Refining an antibody Fv against an archaeal AsnC/Lrp protein

The starting design was an antibody Fv modelled across two helices and the adjoining loops of its target, the transcription regulator AsnC/Lrp ligand binding domain-containing protein from a Candidatus Bathyarchaeota archaeon. All structures and binding effects described here came from computation, not experiment.

Target sequence: MVRAVVLVRCRAGTYKDVIRRLREMENVKLVFSSLGAYDVVSKIEGKNLSEIAKVVRTIRSLKNVNFTETLVEVEAEGVSK

Starting design: VH: DVQLQESGPSLVKPSQTLSLTCSVTGDFNEDDDLSWIRKFPGNRLEYMGYVDYDFEAYYNPSLKSRISITRDTSKNQYYLDLNSVTTEDTATYYCANNRKGYWGQGTLVTVSA VL: DIVLTQSPATLSVTPGNSVSLSCRASQSVGVSLHWYQQKSHESPRLLIKFASLSHSGIPSRFSGSGSGTDFTLSINSVETEDFGMYFCQQSYDDDRTFGGGTKLEIK

Predicted structure:
């Protein structure tokens, strides 16, 4: 299980449409609007990094998506349980 | 798992309103869109409309003047009303969850005098 | 209104062979194109979302490709349970539409 956060910037006035499209994707587990540099925040999951990359490319290709930044979860080195 | 079940009359007379209920059980996220789709004789599918996470409805333009899709989250139920039906509205009606791709079993509605 | 044209209307195949089903959109739908299977007397089943993302639990012999106006559903090594109707559906705009379907039948 690989988890990532995809930060999304939308065309002006379109963030609700982008949220709607993101919620149609099974890999997208959480979506909400945000204030700040990005308009929408989404959490995604996949079996491996290859699937995560495919999901990210799909998100970047959605209507009204201008820009994305992806933060992939990693385990911190040396941290036990 | 999510289960969707359509219910309502199987026979409606022309000019009446067709009213259907979609009951949702299981692990359904109330933030998911719920769609109504119908299948005509001859295997043609028509997307009728949906209600989104923000309670807004979106309709097929060909039906816009006579369709209403609503939800009641306290009952986990979604509703389709189609006014002024004709024999051309005879079809199998489905409700569906867009995100997970789950469809109800469908209910055949015949419009006949 | 975005029209989806599926071809061929009917495709006859011997089990074990591979097939490709086409869906062409009248205008670009980006990657917002989805594939459903419907067998006789069953509800439609989602196979592929957003052109190429396989729905969970769908056999790996099903795959999707394409973007813009031209999309393909591929079935490698067709099995007897695969026969039935296949529909594409676009969600690029709020006026979502279905294609006319392709019937996959035994040769």
């Amino acid at each position: 299980m690989v988890r990532a956060v995809v930060l999304v910037r939308c065309r002006a006035g379109t963030y609700k449409d982008v949220i709607r499209r993101l919620r149609e994707m099974e890999n997208v587990k959480l979506v909400f609007s945000s204030l700040g540099a990005y308009d929408v925040v989404s959490k995604i999951e996949g079996k491996n990094l290859s699937e995560i990359a495919k999901v990210v490319r799909t998100i970047r290709s959605l209507k009204n998506v201008n820009f994305t930044e992806t933060l992939v979860e990693v385990e911190a080195e040396g941290v036990s349980k | 798992d999510v289960q969707l079940q359509e219910s309502g009359p199987s026979l409606v007379k022309p000019s009446q309103t067709l009213s259907l209920t979609c009951s949702v059980t299981g692990d359904f996220n109330e933030d998911d869109d719920l769609s109504w789709i119908r299948k005509f004789p001859g295997n043609r599918l028509e997307y009728m409309g949906y209600v989104d996470y923000d309670f807004e409805a979106y309709y097929n333009p060909s039906l816009k003047s006579r369709i209403s899709i609503t939800r009641d989250t306290s009952k986990n139920q979604y509703y389709l009303d189609l006014n002024s039906v004709t024999t051309e509205d005879t079809a199998t009606y489905y409700c569906a969850n867009n995100r997970k791709g789950y469809w109800g079993q469908g209910t055949l509605v015949t419009v006949s005098a | 209104d975005i029209v989806l044209t599926q071809s061929p209307a009917t495709l006859s195949v011997t089990p074990g062979n591979s097939v490709s089903l086409s869906c062409r959109a009248s205008q670009s739908v980006g990657v917002s194109l989805h594939w459903y299977q419907q067998k006789s007397h069953e509800s439609p089943r989602l196979l592929i979302k957003f052109a190429s993302l396989s729905h969970s639990g769908i056999p790996s012999r099903f795959s999707g490709s394409g973007s813009g106006t031209d999309f393909t559903l591929s079935i490698n090594s067709v099995e007897t349970e695969d026969f039935g109707m296949y529909f594409c559906q676009q969600s690029y705009d709020d006026d979502r539409t279905f294609g006319g379907g392709t019937k996959l039948e035994i040769k």

Binder residues are marked HC (heavy chain) or LC (light chain), and unmarked residues belong to the target. Numbering runs sequentially along each chain and follows no antibody scheme.

Acidic side chains in CDR-H2 paired with target Lys16 and Arg20, while CDR-L3 met Arg20, Arg21 and Glu24. HC Arg99 reached from CDR-H3 to the backbone of Val28. In CDR-L2, LC Phe50 lay against Glu24, Met25, Thr58 and Leu62, with LC Leu53 nearby on Lys54 and Thr58. Each candidate was compared with its parent, the best design up to that point.

The first candidate combined HC E30P and HC D33S in CDR-H1 and was a better predicted binder. HC Asp33 had placed a negative charge near Glu24, whereas the neutral serine only grazed that residue. HC Asn98 now rested on Glu24, and HC Tyr50 gained a hydrogen bond to Arg20. Relief of charge repulsion was a plausible cause, although the proline, which had no steady contact, may have helped by stiffening the loop. Both substitutions were carried forward.

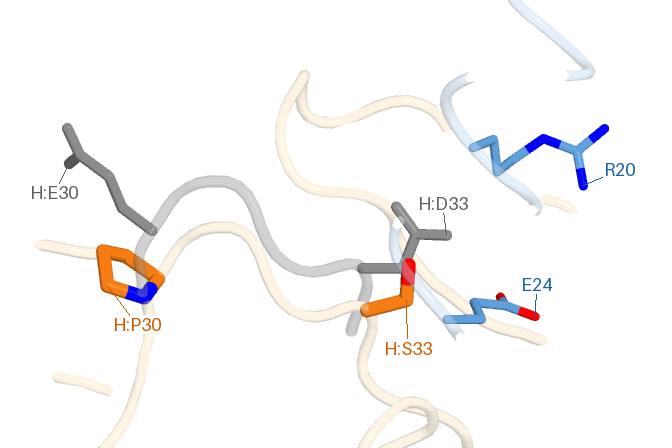
HC D33S and HC E30P with target Arg20 and Glu24, showing old side chains in gray, new ones in orange and target residues in blue. In every panel, a dashed line is a polar contact in that particular model; the text counts only contacts that most of the models share.

HC R99W with LC Y92S gave a predicted loss. Tryptophan still lay on Glu24 but lacked the arginine's hydrogen bonds to the backbone of Glu26 and Val28. In CDR-L3, the small serine scarcely reached Lys63, which the tyrosine had covered. Either a bulky ring in CDR-H3 or the missing ring in CDR-L3 could have been responsible.

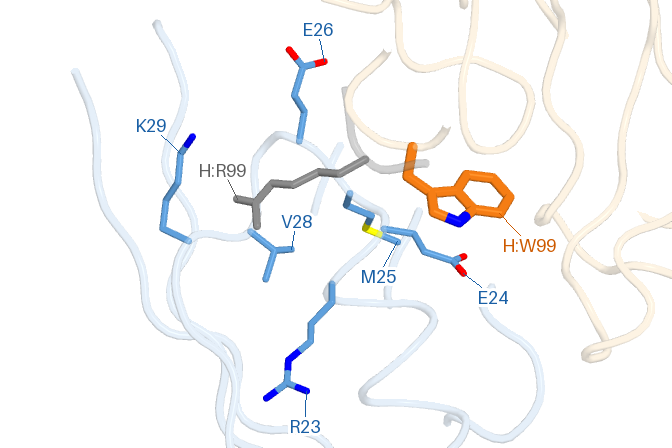
HC R99W beside target Arg23 to Glu26, Val28 and Lys29.

Pairing HC Y53L with LC D94L produced a poorer predicted binder. The CDR-H2 leucine kept the tyrosine's contact with Arg23. The CDR-L3 leucine made no lasting contact, so a salt bridge to Arg20 disappeared, but so did an unfavorable approach to Asp17. These opposing changes left the cause unclear.

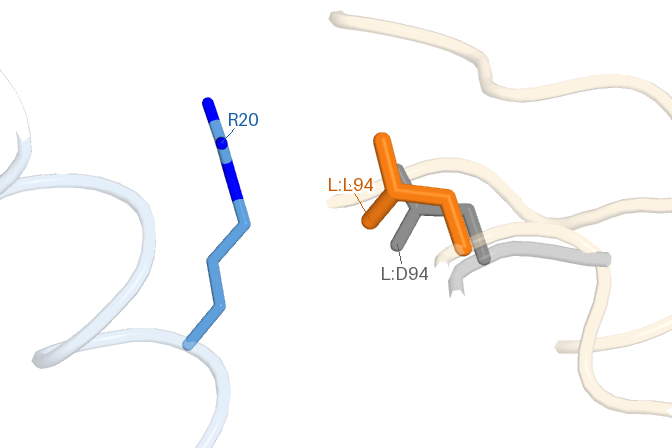
LC D94L near target Arg20.

HC R99L and LC L53Y together were level with the parent by the score, and neither was kept. The HC leucine stayed on Glu24 without the backbone hydrogen bonds, and the LC tyrosine held Lys54 but not Thr58. New salt bridges, from HC Glu56 to Lys16 and from LC Lys49 to Glu26, may have compensated. The arginine's hydrogen bonds were thus dispensable in at least one setting.

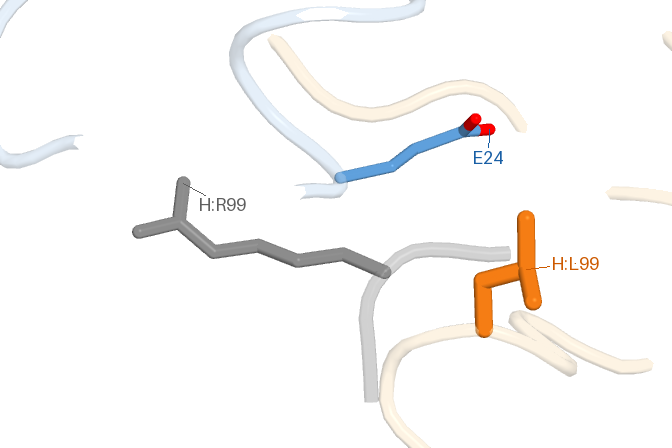
HC R99L at target Glu24, with the old binder superimposed on the new pose.

The next candidate carried HC Y53Q and LC D94V, and predicted binding hardly changed. Glutamine lay against Arg23 as tyrosine had, while valine lost both the Arg20 salt bridge and the proximity to Asp17. Losing that bridge was therefore unlikely to explain the double leucine result by itself. The parent was retained.

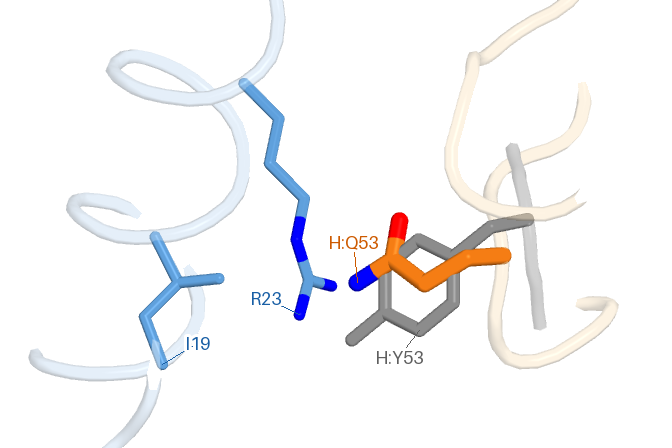
HC Y53Q with target Ile19 and Arg23.

A candidate with HC R99Y and LC S56E was inferior by the score. Tyrosine covered Arg23 and Glu24 but made no hydrogen bonds to the target loop. In CDR-L2, the serine's hydrogen bond to Glu26 was lost, and the glutamate found no partner, as might be expected of one acid near another. A ring at HC position 99 had again accompanied a loss, though never as the only change.

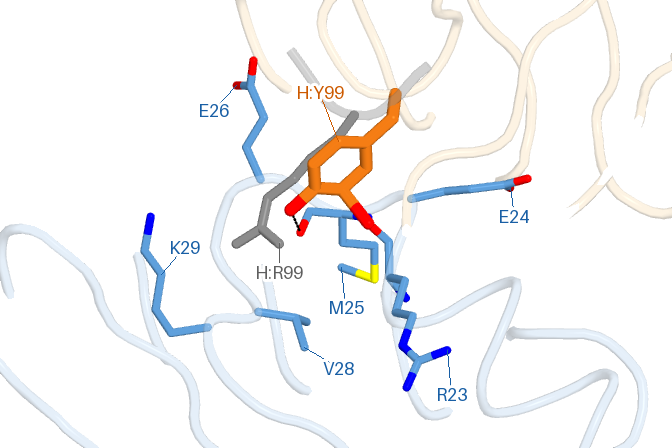
HC R99Y beside target Arg23 to Glu26, Val28 and Lys29.

LC L53S with LC Y92F brought neither a predicted gain nor a loss, so the parent stood. Phenylalanine preserved the contact with Lys63 and the hydrogen bond to Arg21, which came from the binder's backbone, suggesting that the tyrosine hydroxyl mattered little. Serine exchanged the leucine's packing against Lys54 and Thr58 for a hydrogen bond to Lys54.

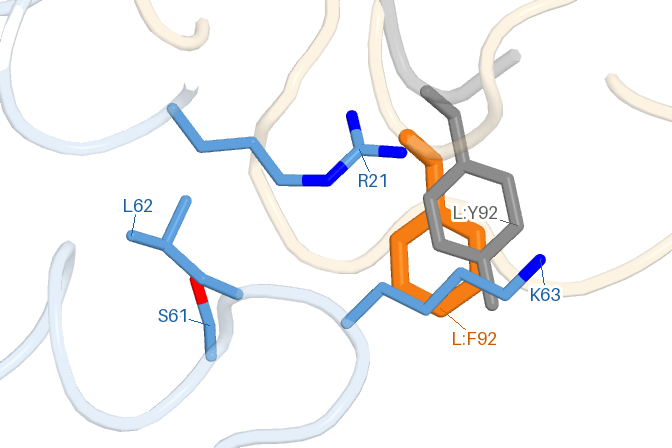
LC Y92F with target Arg21, Ser61, Leu62 and Lys63.

The single substitution HC D54E, in CDR-H2, yielded a predicted gain. The aspartate had no steady contact in the parent, while glutamate, longer by one methylene, just reached the positively charged Lys16. Elsewhere, HC Asp31 formed a salt bridge with Arg23, and HC Arg99 engaged Met25 and Glu26 more closely. The credit belonged to this substitution, but its own contact was so light that the effect may have been indirect. This candidate became the parent.

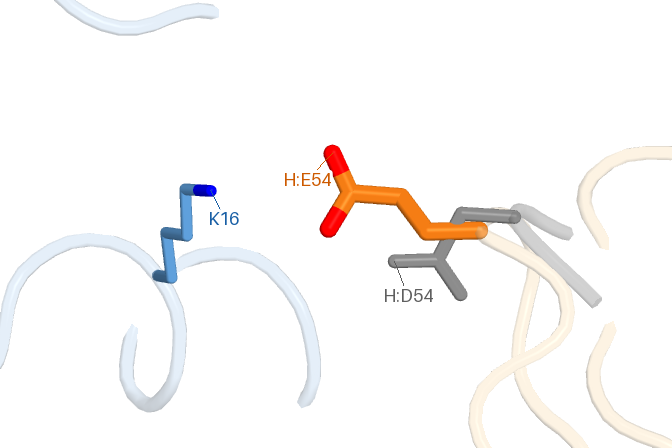
HC D54E near target Lys16.

HC R99K combined with LC G30L was superior by the score. Lysine lay along Arg23, Glu24, Met25 and Glu26, kept the hydrogen bond to the Val28 backbone, and avoided the arginine's close approach to the like-charged Lys29. In CDR-L1, leucine settled against Lys63, where glycine had offered no side chain. The long hydrocarbon stem of a lysine can make a good partner for a nonpolar group. Either substitution could have helped, and both passed into the new parent.

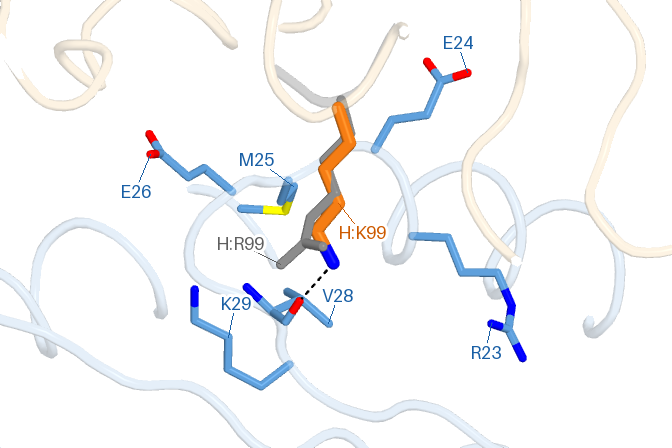
HC R99K beside target Arg23 to Glu26, Val28 and Lys29.

HC E54D and LC L30G, which restored two starting residues, made a poorer predicted binder. Aspartate fell short of Lys16, glycine lost the contact with Lys63, and the salt bridge from HC Asp31 to Arg23 broke. The result was consistent with a benefit from longer side chains at these sites, without separating the two.

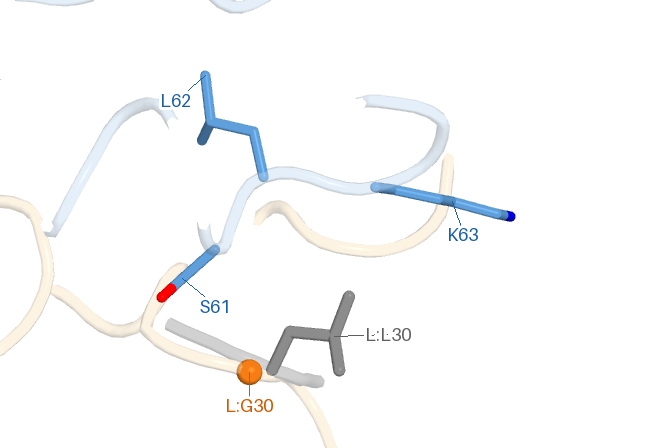
LC L30G with target Ser61, Leu62 and Lys63.

In CDR-H1, HC D31N with HC S33D led to a predicted loss. Asparagine resembles aspartate in shape but has no charge, and the salt bridge to Arg23 dwindled to a glancing contact. The restored HC Asp33 found no steady partner, while HC Asp52 and HC Tyr53 lost their packing against Arg20 and Ile19, respectively. The loop's negative charge seemed more useful at HC position 31 than at 33.

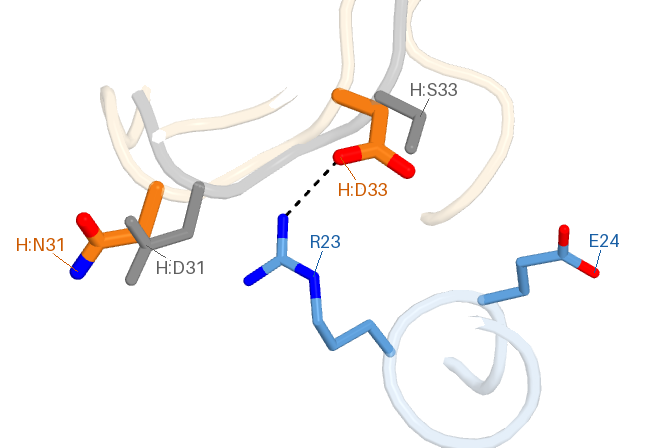
HC D31N and HC S33D with target Arg23 and Glu24.

The candidate bearing LC V31T and LC L53S was a far poorer predicted binder. Threonine replaced the valine's packing against Ser61 with a hydrogen bond. Serine only brushed Lys54, whereas leucine had spanned Lys54, Val55 and Thr58. LC Leu30 also shifted from Lys63 to Ser61, and LC Phe50 left Glu24. Since LC L53S had been tolerated earlier, the large loss might have reflected the threonine, the leucine's broader contact in this parent, or the removal of two nonpolar side chains at once.

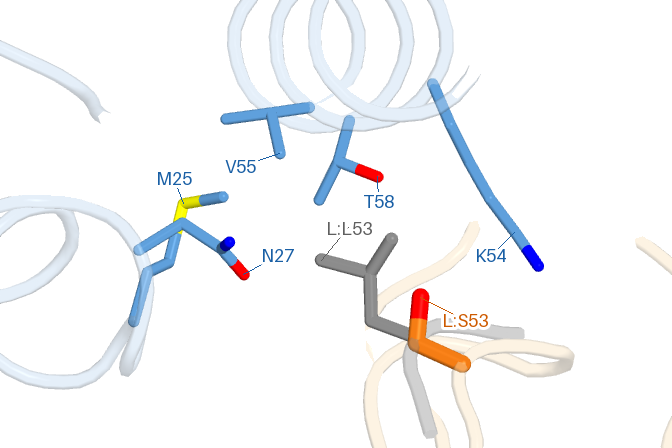
LC L53S with target Met25, Asn27, Lys54, Val55 and Thr58.

HC Y58F alone left predicted binding about where it was and was not adopted. This CDR-H2 ring remained against Arg20 but lost its hydrogen bond, while HC Glu56 gained a salt bridge to the same arginine. The hydroxyl appeared replaceable, perhaps because another polar partner lay close by.

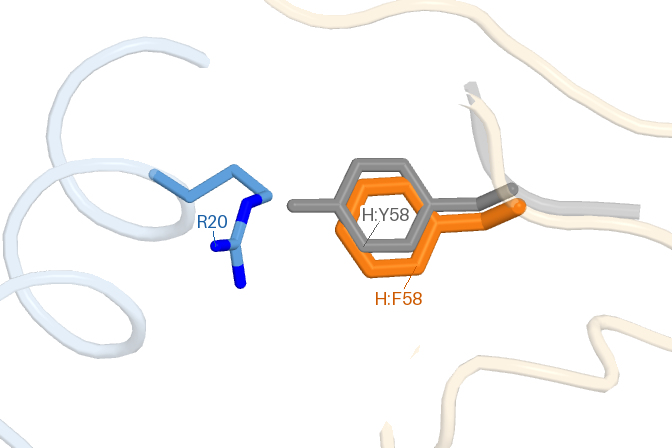
HC Y58F at target Arg20.

With LC S54R and LC H55K in CDR-L2, the design roughly tied its parent by the score. Arginine, like serine, only skimmed Glu26, and lysine turned the histidine's hydrogen bond to Glu26 into a salt bridge. Surface charge pairs often gain little over their interactions with water, which may explain the tie. Neither substitution was kept.

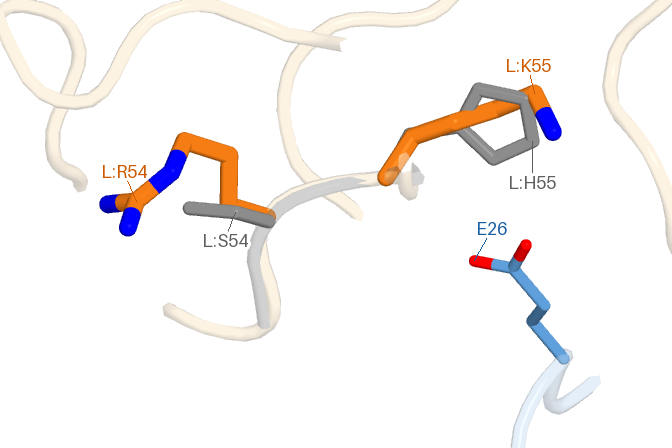
LC H55K and LC S54R near target Glu26.

HC K99R together with LC L30F proved inferior by the score. Arginine regained a hydrogen bond to the Glu26 backbone, but it packed only against Glu24 and again approached Lys29. Phenylalanine rested on Ser61 instead of Lys63, and the salt bridge from HC Asp31 to Arg23 was lost. The lysine and leucine pair seemed the better fit and stayed in place.

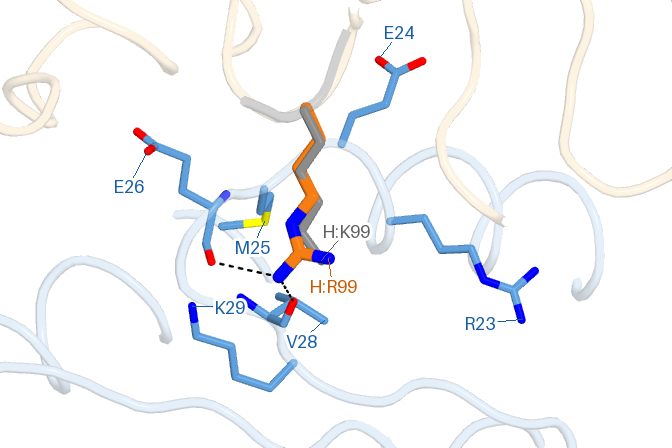
HC K99R beside target Arg23 to Glu26, Val28 and Lys29.

Combining HC Y58F with LC S54R made no appreciable difference to predicted binding. As before, phenylalanine kept the ring contact with Arg20, HC Glu56 supplied a salt bridge as the hydrogen bond went, and the LC arginine hardly met Glu26. The parent was unchanged.

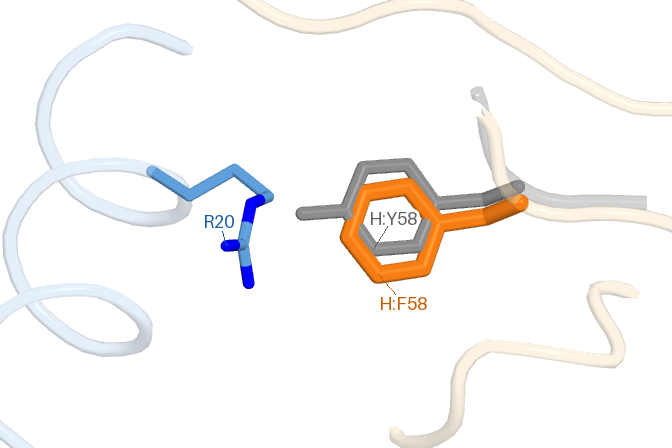
HC Y58F with target Arg20.

The best design overall was the one formed by adding HC R99K and LC G30L to the earlier HC E30P, HC D33S and HC D54E. It was a far better predicted binder than the starting design, and its interface was modelled with confidence.

Final design: VH: DVQLQESGPSLVKPSQTLSLTCSVTGDFNPDDSLSWIRKFPGNRLEYMGYVDYEFEAYYNPSLKSRISITRDTSKNQYYLDLNSVTTEDTATYYCANNKKGYWGQGTLVTVSA VL: DIVLTQSPATLSVTPGNSVSLSCRASQSVLVSLHWYQQKSHESPRLLIKFASLSHSGIPSRFSGSGSGTDFTLSINSVETEDFGMYFCQQSYDDDRTFGGGTKLEIK

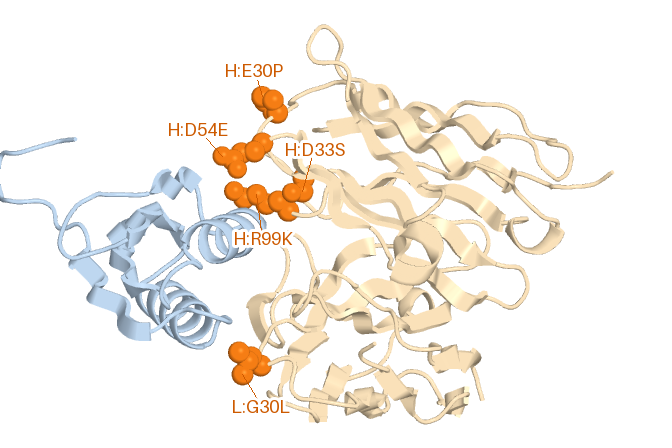
The final complex, with the target in pale blue, the binder in pale orange and side chains that differ from the start as orange spheres.

Along the target helix from Lys16 to Glu24, the predictions favored acids placed within reach of basic residues: aspartate at HC 31 for Arg23 and glutamate at HC 54 toward Lys16. Beside Glu24 they favored neutral serine at HC 33, introduced together with HC Pro30. Either tyrosine or phenylalanine served at HC 58 against Arg20 and at LC 92 against Lys63. The loop following that helix appeared best matched by a flexible lysine at HC 99.

From Lys54 to Lys63, the predictions favored a nonpolar surface made of LC Leu30, LC Val31 and LC Leu53. LC Phe50 and the salt bridge from LC Arg96 to Glu24 also carried the modelled interface, though neither was varied. The changes to avoid, all inferred from paired substitutions, were aromatic rings at HC 99, acids facing Glu24 or Glu26, removal of the charge at HC 31, and polar replacements at LC 31 and LC 53 together.